# Single replacements in a minibinder against a Streptomyces carrier domain-containing protein

The target is a carrier domain-containing protein from Streptomyces.

Target sequence: MSSAAQLHTCELLVARLIVRAMGHRGIAAPKPEELVEDAGLRTRDLSLFGLSSLDWIGLATQLEETIGAEIPDHVLISPEDRCVEGWAKAALTAQAAQARAPHRTH

Starting binder sequence: SVWDKPAMNFLEKWLKKRGISIKDATVEVLEETKDYVLLRITSRKTIIHIRLVGLTEEEREDLRAVVEELQ

In silico complex, binder last:
Amino acid sequence: MSSAAQLHTCELLVARLIVRAMGHRGIAAPKPEELVEDAGLRTRDLSLFGLSSLDWIGLATQLEETIGAEIPDHVLISPEDRCVEGWAKAALTAQAAQARAPHRTH
Amino acid sequence: SVWDKPAMNFLEKWLKKRGISIKDATVEVLEETKDYVLLRITSRKTIIHIRLVGLTEEEREDLRAVVEELQ
Repeated sequence: MSSAAQLHTCELLVARLIVRAMGHRGIAAPKPEELVEDAGLRTRDLSLFGLSSLDWIGLATQLEETIGAEIPDHVLISPEDRCVEGWAKAALTAQAAQARAPHRTH
Repeated sequence: SVWDKPAMNFLEKWLKKRGISIKDATVEVLEETKDYVLLRITSRKTIIHIRLVGLTEEEREDLRAVVEELQ
């Protein structure tokens, strides 16, 4: 799978989590594919979707559980990274680092 | 139980990754305004401040219940 396809898969994963959280709050949400396809939506600060800081913490926890790796705190803090694209890049980077990093002998 | 609320459970999990067991911590509401709630969480050698924005009234009530339970 190419790097672009891997990023796209991560973007869809993040987008699905966001859409689910919006639905839980009763907020009208685009389809996950639309969040990824539209550059304006893909880079939109998560605060602009009507989600709270508790939602963002929950999304981060669920993303980490799904990918089996920890993502950096800046995706919760930095407005330029606090978006579908920023979280997806962080997730992809975290997965790649885990795949190359420590292993258990035995 | 307040910990059955998904948001509170996720917060607990997130803090545990940072070495903070919220159930064993002192949690103080330093500031609560219409726009945010600022928490100070003190656990062992660690003090962390968390600014929670965009909370609904239900989420604020759940958070207050957690803070009360932990006193």

All structures and effects on binding described here are predicted by computation rather than measured in a laboratory.

(1) The first design makes the replacement E59->R in binder helix 2. The glutamate forms a salt bridge with target R25, hydrogen-bonds to S52, rests against L54 and lies near the like-charged D55. The replacement is computed to be strongly unfavorable, and the starting design remains the current lead. No reliable bound arrangement emerges, possibly because a long, positive side chain is repelled by target R25.

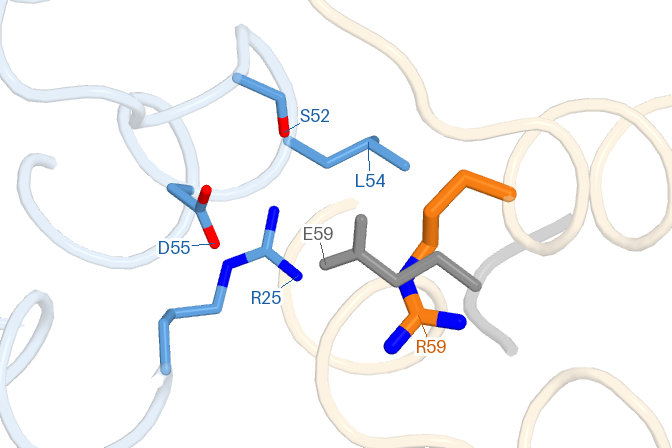
Binder E59->R beside target R25, S52, L54 and D55, with the old side chain in gray, the new one in orange and target residues in blue. In every panel, a dashed line is a polar contact in that particular model; the discussion ignores those that don't recur across predictions.

(2) L52->F alters a leucine in binder strand 3 that lies against target S53 and L54. The modelled interaction gets stronger, and this design becomes the current lead. Phenylalanine keeps both contacts and also reaches target I57, while binder A7 loses contact with target L54. The larger ring probably covers this hydrophobic patch more fully.

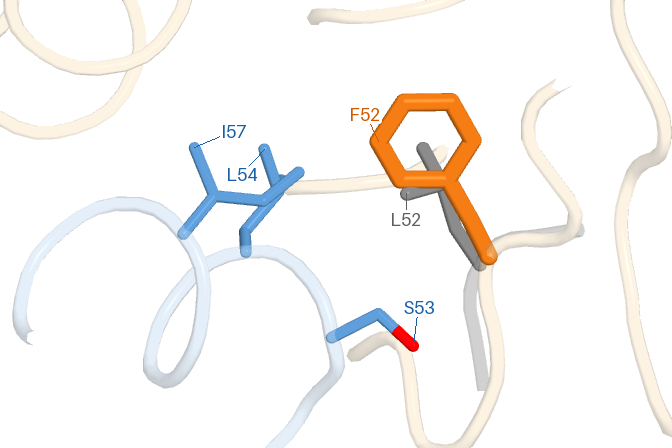
Binder L52->F with target S53, L54 and I57.

(3) K5->N changes a binder loop residue that has no steady contact with the target. The result is computed to be unfavorable, so lysine stays. Asparagine makes no steady contact either, and the interface offers no explanation for the loss.

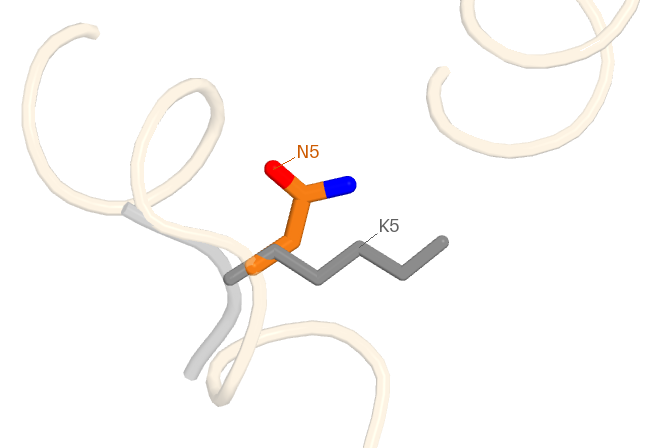
Binder K5->N, with no target residue near enough to be drawn.

(4) L55->N replaces a binder loop leucine that leans on target L54. The modelled interaction gets much weaker, and the replacement is dropped. The binder can no longer be placed on the target with confidence. A polar amide may suit the surroundings of target L54 poorly, or it may change the shape of the binder loop.

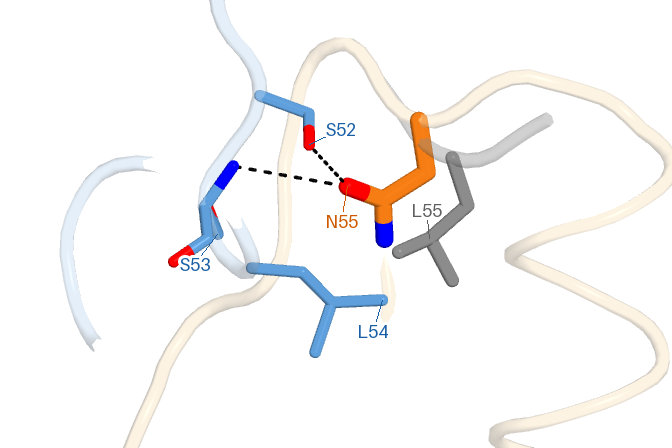
Binder L55->N with target S52, S53 and L54.

(5) I41->F falls in binder strand 2, where the isoleucine makes no sustained contact with the target. This replacement is computed to be favorable and joins F52 in the current lead. F41 likewise has no sustained target contact, but binder I50 now meets target I57. The benefit may be indirect, with the larger ring adjusting how the neighboring strand sits.

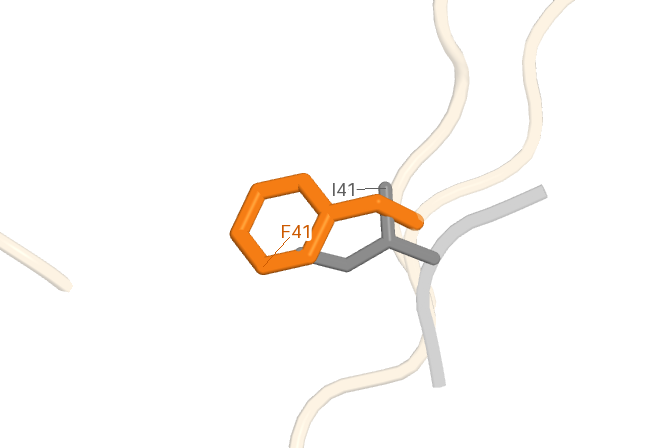
Binder I41->F, with no target residue within drawing range.

(6) In binder helix 1, K17->R replaces a lysine that forms a salt bridge with target E64. The modelled interaction strengthens, and R17 is carried forward with F41 and F52. Arginine retains the bridge and also lies against target E64 and E70. Elsewhere, target L54 regains binder A7 and loses its steady contacts with binder M8 and L55. The broad guanidinium group probably fits this acidic patch better than the lysine amine does.

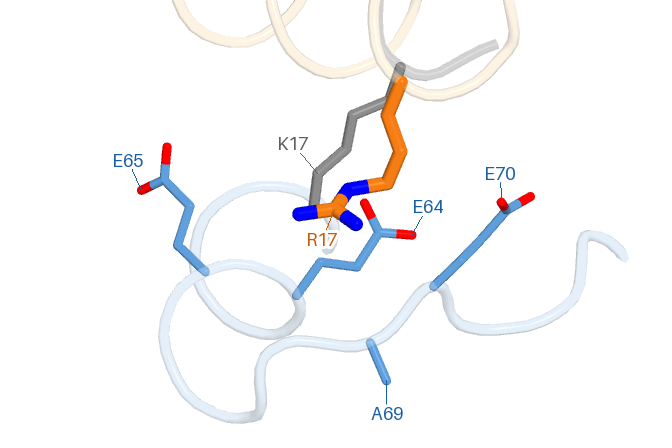
Binder K17->R with target E64, E65, A69 and E70.

(7) G54->S adds a side chain to a binder loop glycine that only grazes target S52. The modelled interaction is essentially unchanged, and the current lead keeps glycine. Serine settles against target S52, which suggests that there is room for a small side chain but little to gain from it.

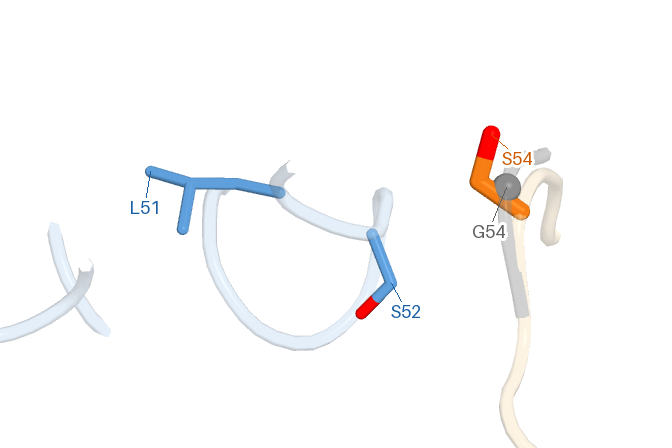
Binder G54->S with target L51 and S52.

(8) I50->K replaces the isoleucine in binder strand 3 that contacts target I57. It is computed to be unfavorable and is not retained. Lysine still touches target I57. Binder M8 and L55 return to target L54 as binder A7 leaves it, and binder F52 picks up target S53. Despite these added contacts, a charged group next to a hydrophobic patch is likely to be costly.

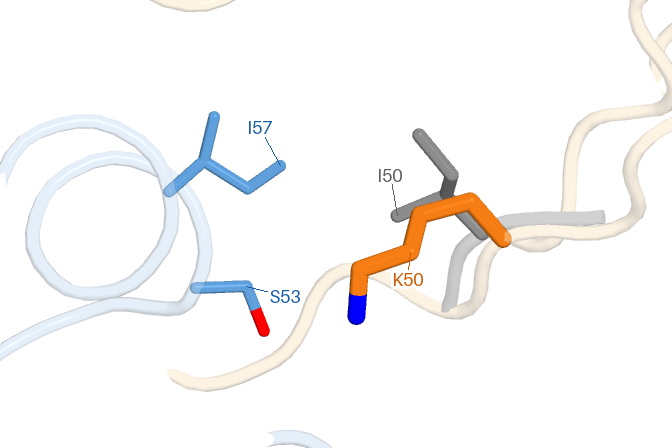
Binder I50->K with target S53 and I57.

(9) R18->I changes an arginine in binder helix 1. In the current lead it forms salt bridges with target E64, E70 and D73, lies along E70 and hydrogen-bonds to the backbone of I71. The modelled interaction becomes far weaker, so arginine stays. Isoleucine merely brushes target D73. Binder R17 takes up a bridge to that aspartate and binder L55 regains target L54, but binder A7, F10 and L11 each lose an interaction. A short nonpolar side chain cannot reproduce the charged network, and its loss appears to shift the whole helix.

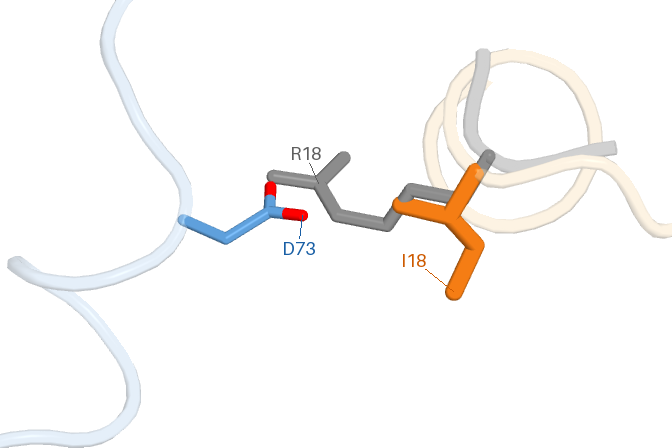
Binder R18->I near target D73, with the old binder laid onto the new pose.

(10) E59->S revisits the binder glutamate that pairs with target R25, contacts S52 and L54, and sits close to D55. The replacement is computed to be about neutral, leaving the current lead as it is. Serine keeps only a faint contact with target L54. The lost attraction to target R25 may be offset by relief of the repulsion from D55. This suggests that design 1 suffers from the charge or bulk of arginine more than from the absence of glutamate.

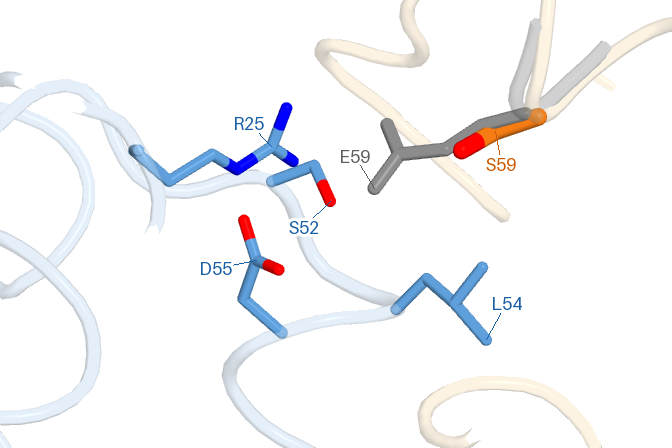
Binder E59->S with target R25, S52, L54 and D55.

(11) V53->L lengthens a binder loop residue that touches target W56 and hydrogen-bonds through its backbone to target S53. The modelled interaction holds about steady, and valine is kept. Leucine preserves all of these contacts, while binder M8 gains target L54 and binder F52 gains target S53. The hydrogen bonds come from the binder main chain, which probably explains the tolerance.

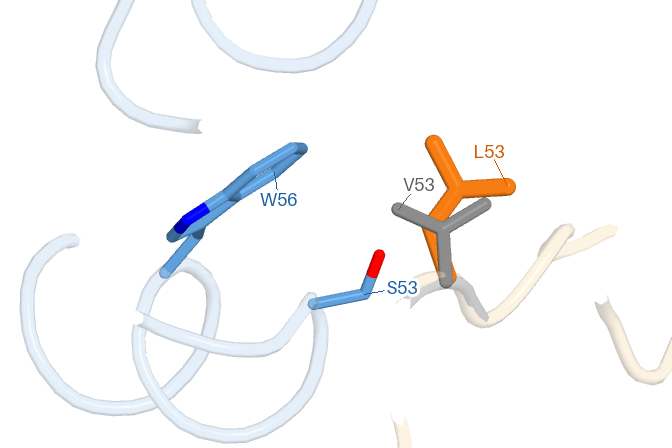
Binder V53->L with target S53 and W56.

(12) In binder helix 1, W14->F replaces a tryptophan that sits against target I57 and L76. Little change is computed, and the replacement is not adopted. Phenylalanine reaches both residues and target A60 as well. Binder M8, F52 and L55 gain contacts, whereas binder A7 loses target L54 and binder R18 loses its bridge to target D73. A smaller aromatic ring seems sufficient for this hydrophobic surface.

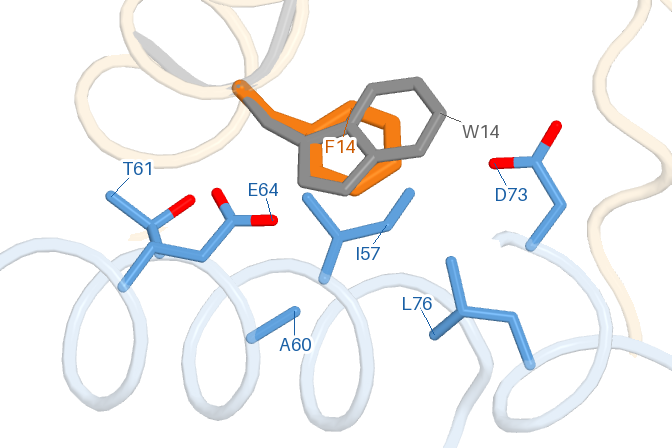
Binder W14->F with target I57, A60, L76 and nearby residues.

(13) W14->N replaces the same binder tryptophan on target I57 and L76. This design is computed to be highly unfavorable, and the current lead retains W14. Asparagine touches target I57 but no longer L76, and binder R18 loses its bridge to target E64 and its close packing with E70. New contacts from binder M8, R17 and R51 do not compensate. Together with design 12, this points to a need for a sizable nonpolar side chain here.

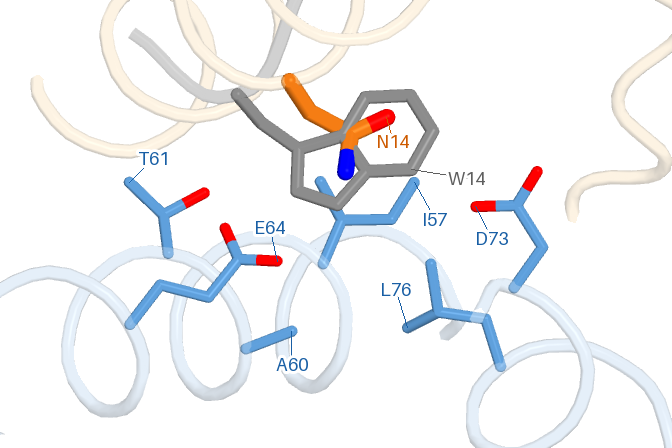
Binder W14->N with target I57, E64, L76 and nearby residues.

(14) F10->Y adds a hydroxyl to a residue of binder helix 1 that lies across target G58, T61 and Q62 and makes a backbone hydrogen bond to T61. The modelled interaction is much the same, so phenylalanine remains. Tyrosine makes the same contacts, implying that the shared ring matters and the hydroxyl adds little.

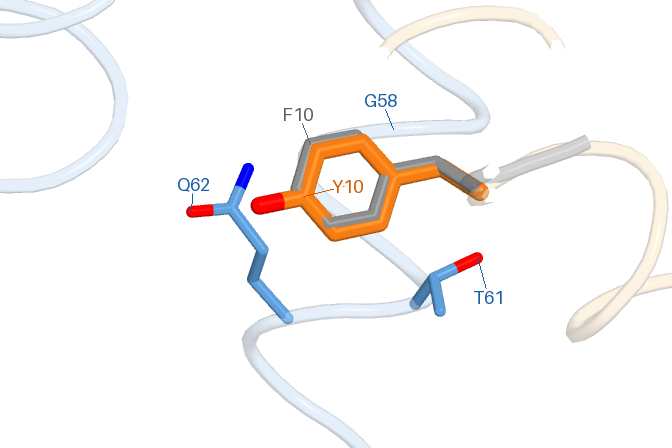
Binder F10->Y with target G58, T61 and Q62.

(15) V53->P changes the binder loop valine that contacts target W56 and bonds through its backbone to target S53. The computed effect is roughly neutral, and the current lead is unchanged. Proline keeps these interactions in the model and also presses against target S53. Binder M8 and L55 take the place of A7 on target L54, and binder I50 loses target I57. Proline has no backbone NH, so the hydrogen bonds presumably use its carbonyl oxygen.

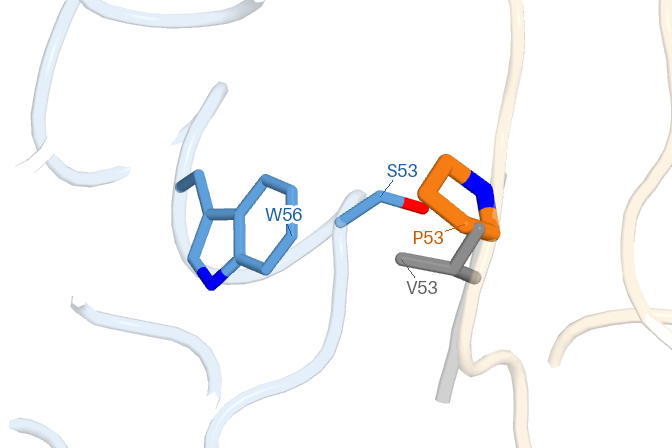
Binder V53->P with target S53 and W56.

(16) M8->H replaces a methionine in binder helix 1 that makes only glancing contact with target L54 in the current lead. The modelled interaction weakens sharply, and methionine is retained. Histidine has no steady target contact, and binder L11 loses its hold on target L54. These small changes do not fully explain so large an effect, although a rigid, more polar ring may disturb the local hydrophobic packing.

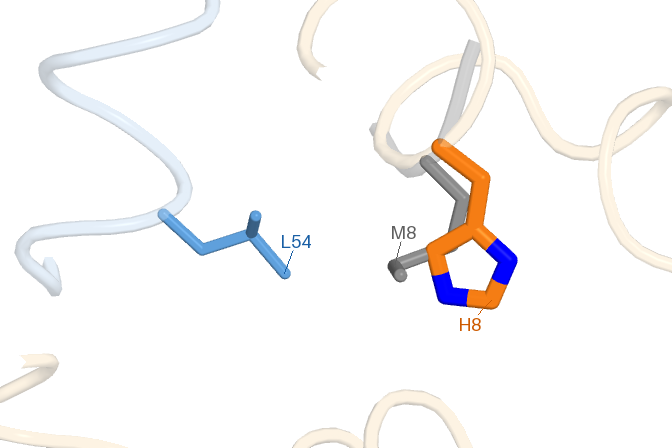
Binder M8->H with target L54.

(17) R18->N returns to the binder arginine that bridges target E64, E70 and D73 and bonds to the backbone of I71. The replacement is computed to be very unfavorable and is discarded. Asparagine scarcely reaches target D73. As in design 9, binder R17 bridges to that aspartate while binder A7, F10 and L11 each lose an interaction, although F10 and F52 gain a contact apiece. Since polar and nonpolar substitutes both fare badly, the position probably depends on the reach and positive charge of arginine.

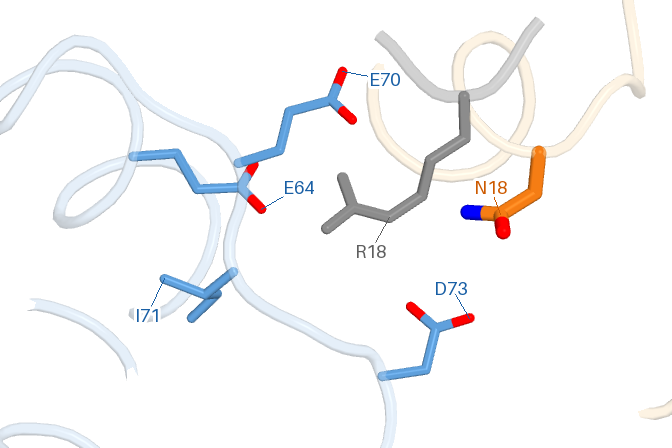
Binder R18->N with target E64, E70, I71 and D73.

(18) L11->I changes a leucine in binder helix 1 that contacts target L54 and I57. The modelled interaction gets weaker, and leucine stays. Isoleucine touches the same two residues, while binder F52 gains target S53 and binder L55 replaces A7 on target L54. The contacts give no clear cause, but branching next to the backbone may suit the helix or the local fit less well.

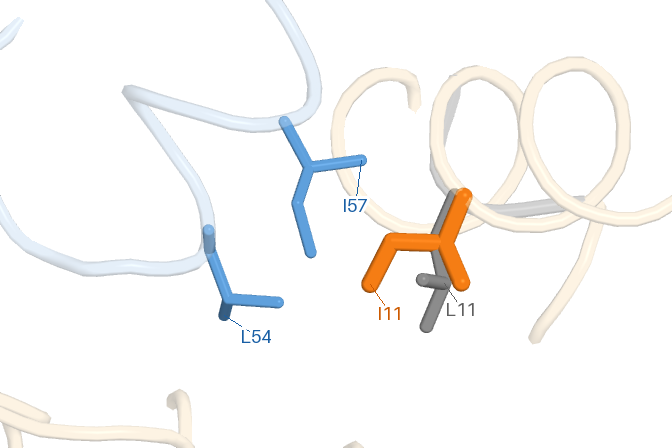
Binder L11->I with target L54 and I57.

The best design overall is design 6, which carries K17->R, I41->F and L52->F. Its modelled interaction is much stronger than that of the starting design, and its interface is predicted with confidence.

Final binder sequence: SVWDKPAMNFLEKWLKRRGISIKDATVEVLEETKDYVLLRFTSRKTIIHIRFVGLTEEEREDLRAVVEELQ

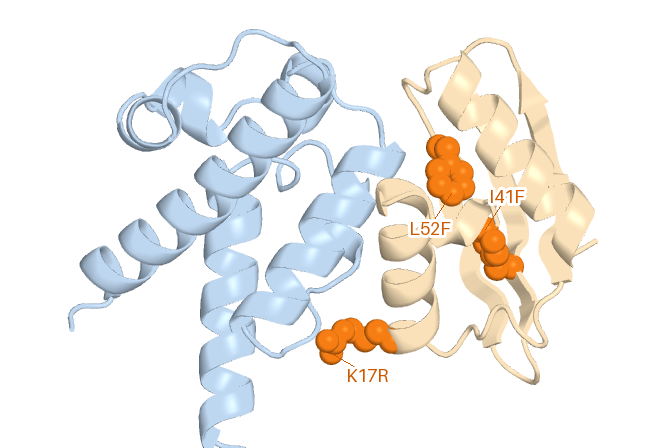
The final complex, with the target in pale blue, the binder in pale orange and the side chains that differ from the start as orange spheres.

The predictions favor a binder that engages two kinds of surface on this target. The hydrophobic one, formed by target L54, I57 and L76, is best served by leucine at binder position 11, tryptophan or phenylalanine at 14, a nonpolar residue such as isoleucine at 50 and phenylalanine at 52. Phenylalanine at binder position 41 appears to help indirectly. The acidic one, formed by target E64, E70 and D73, favors arginine at binder positions 17 and especially 18. Nearby, either phenylalanine or tyrosine at binder position 10 covers target G58, T61 and Q62. Binder K13 pairs with target E65, although no replacement tests its importance.

Binder position 53 holds target S53 through its backbone and accepts valine, leucine or proline, while position 54 accepts glycine or serine and position 59 glutamate or serine. On the binder, the predictions argue most strongly against short, uncharged residues at 18, asparagine at 14 or 55, histidine at 8, and arginine at 59, which faces target R25. They also disfavor lysine at 50, isoleucine at 11 and asparagine at 5.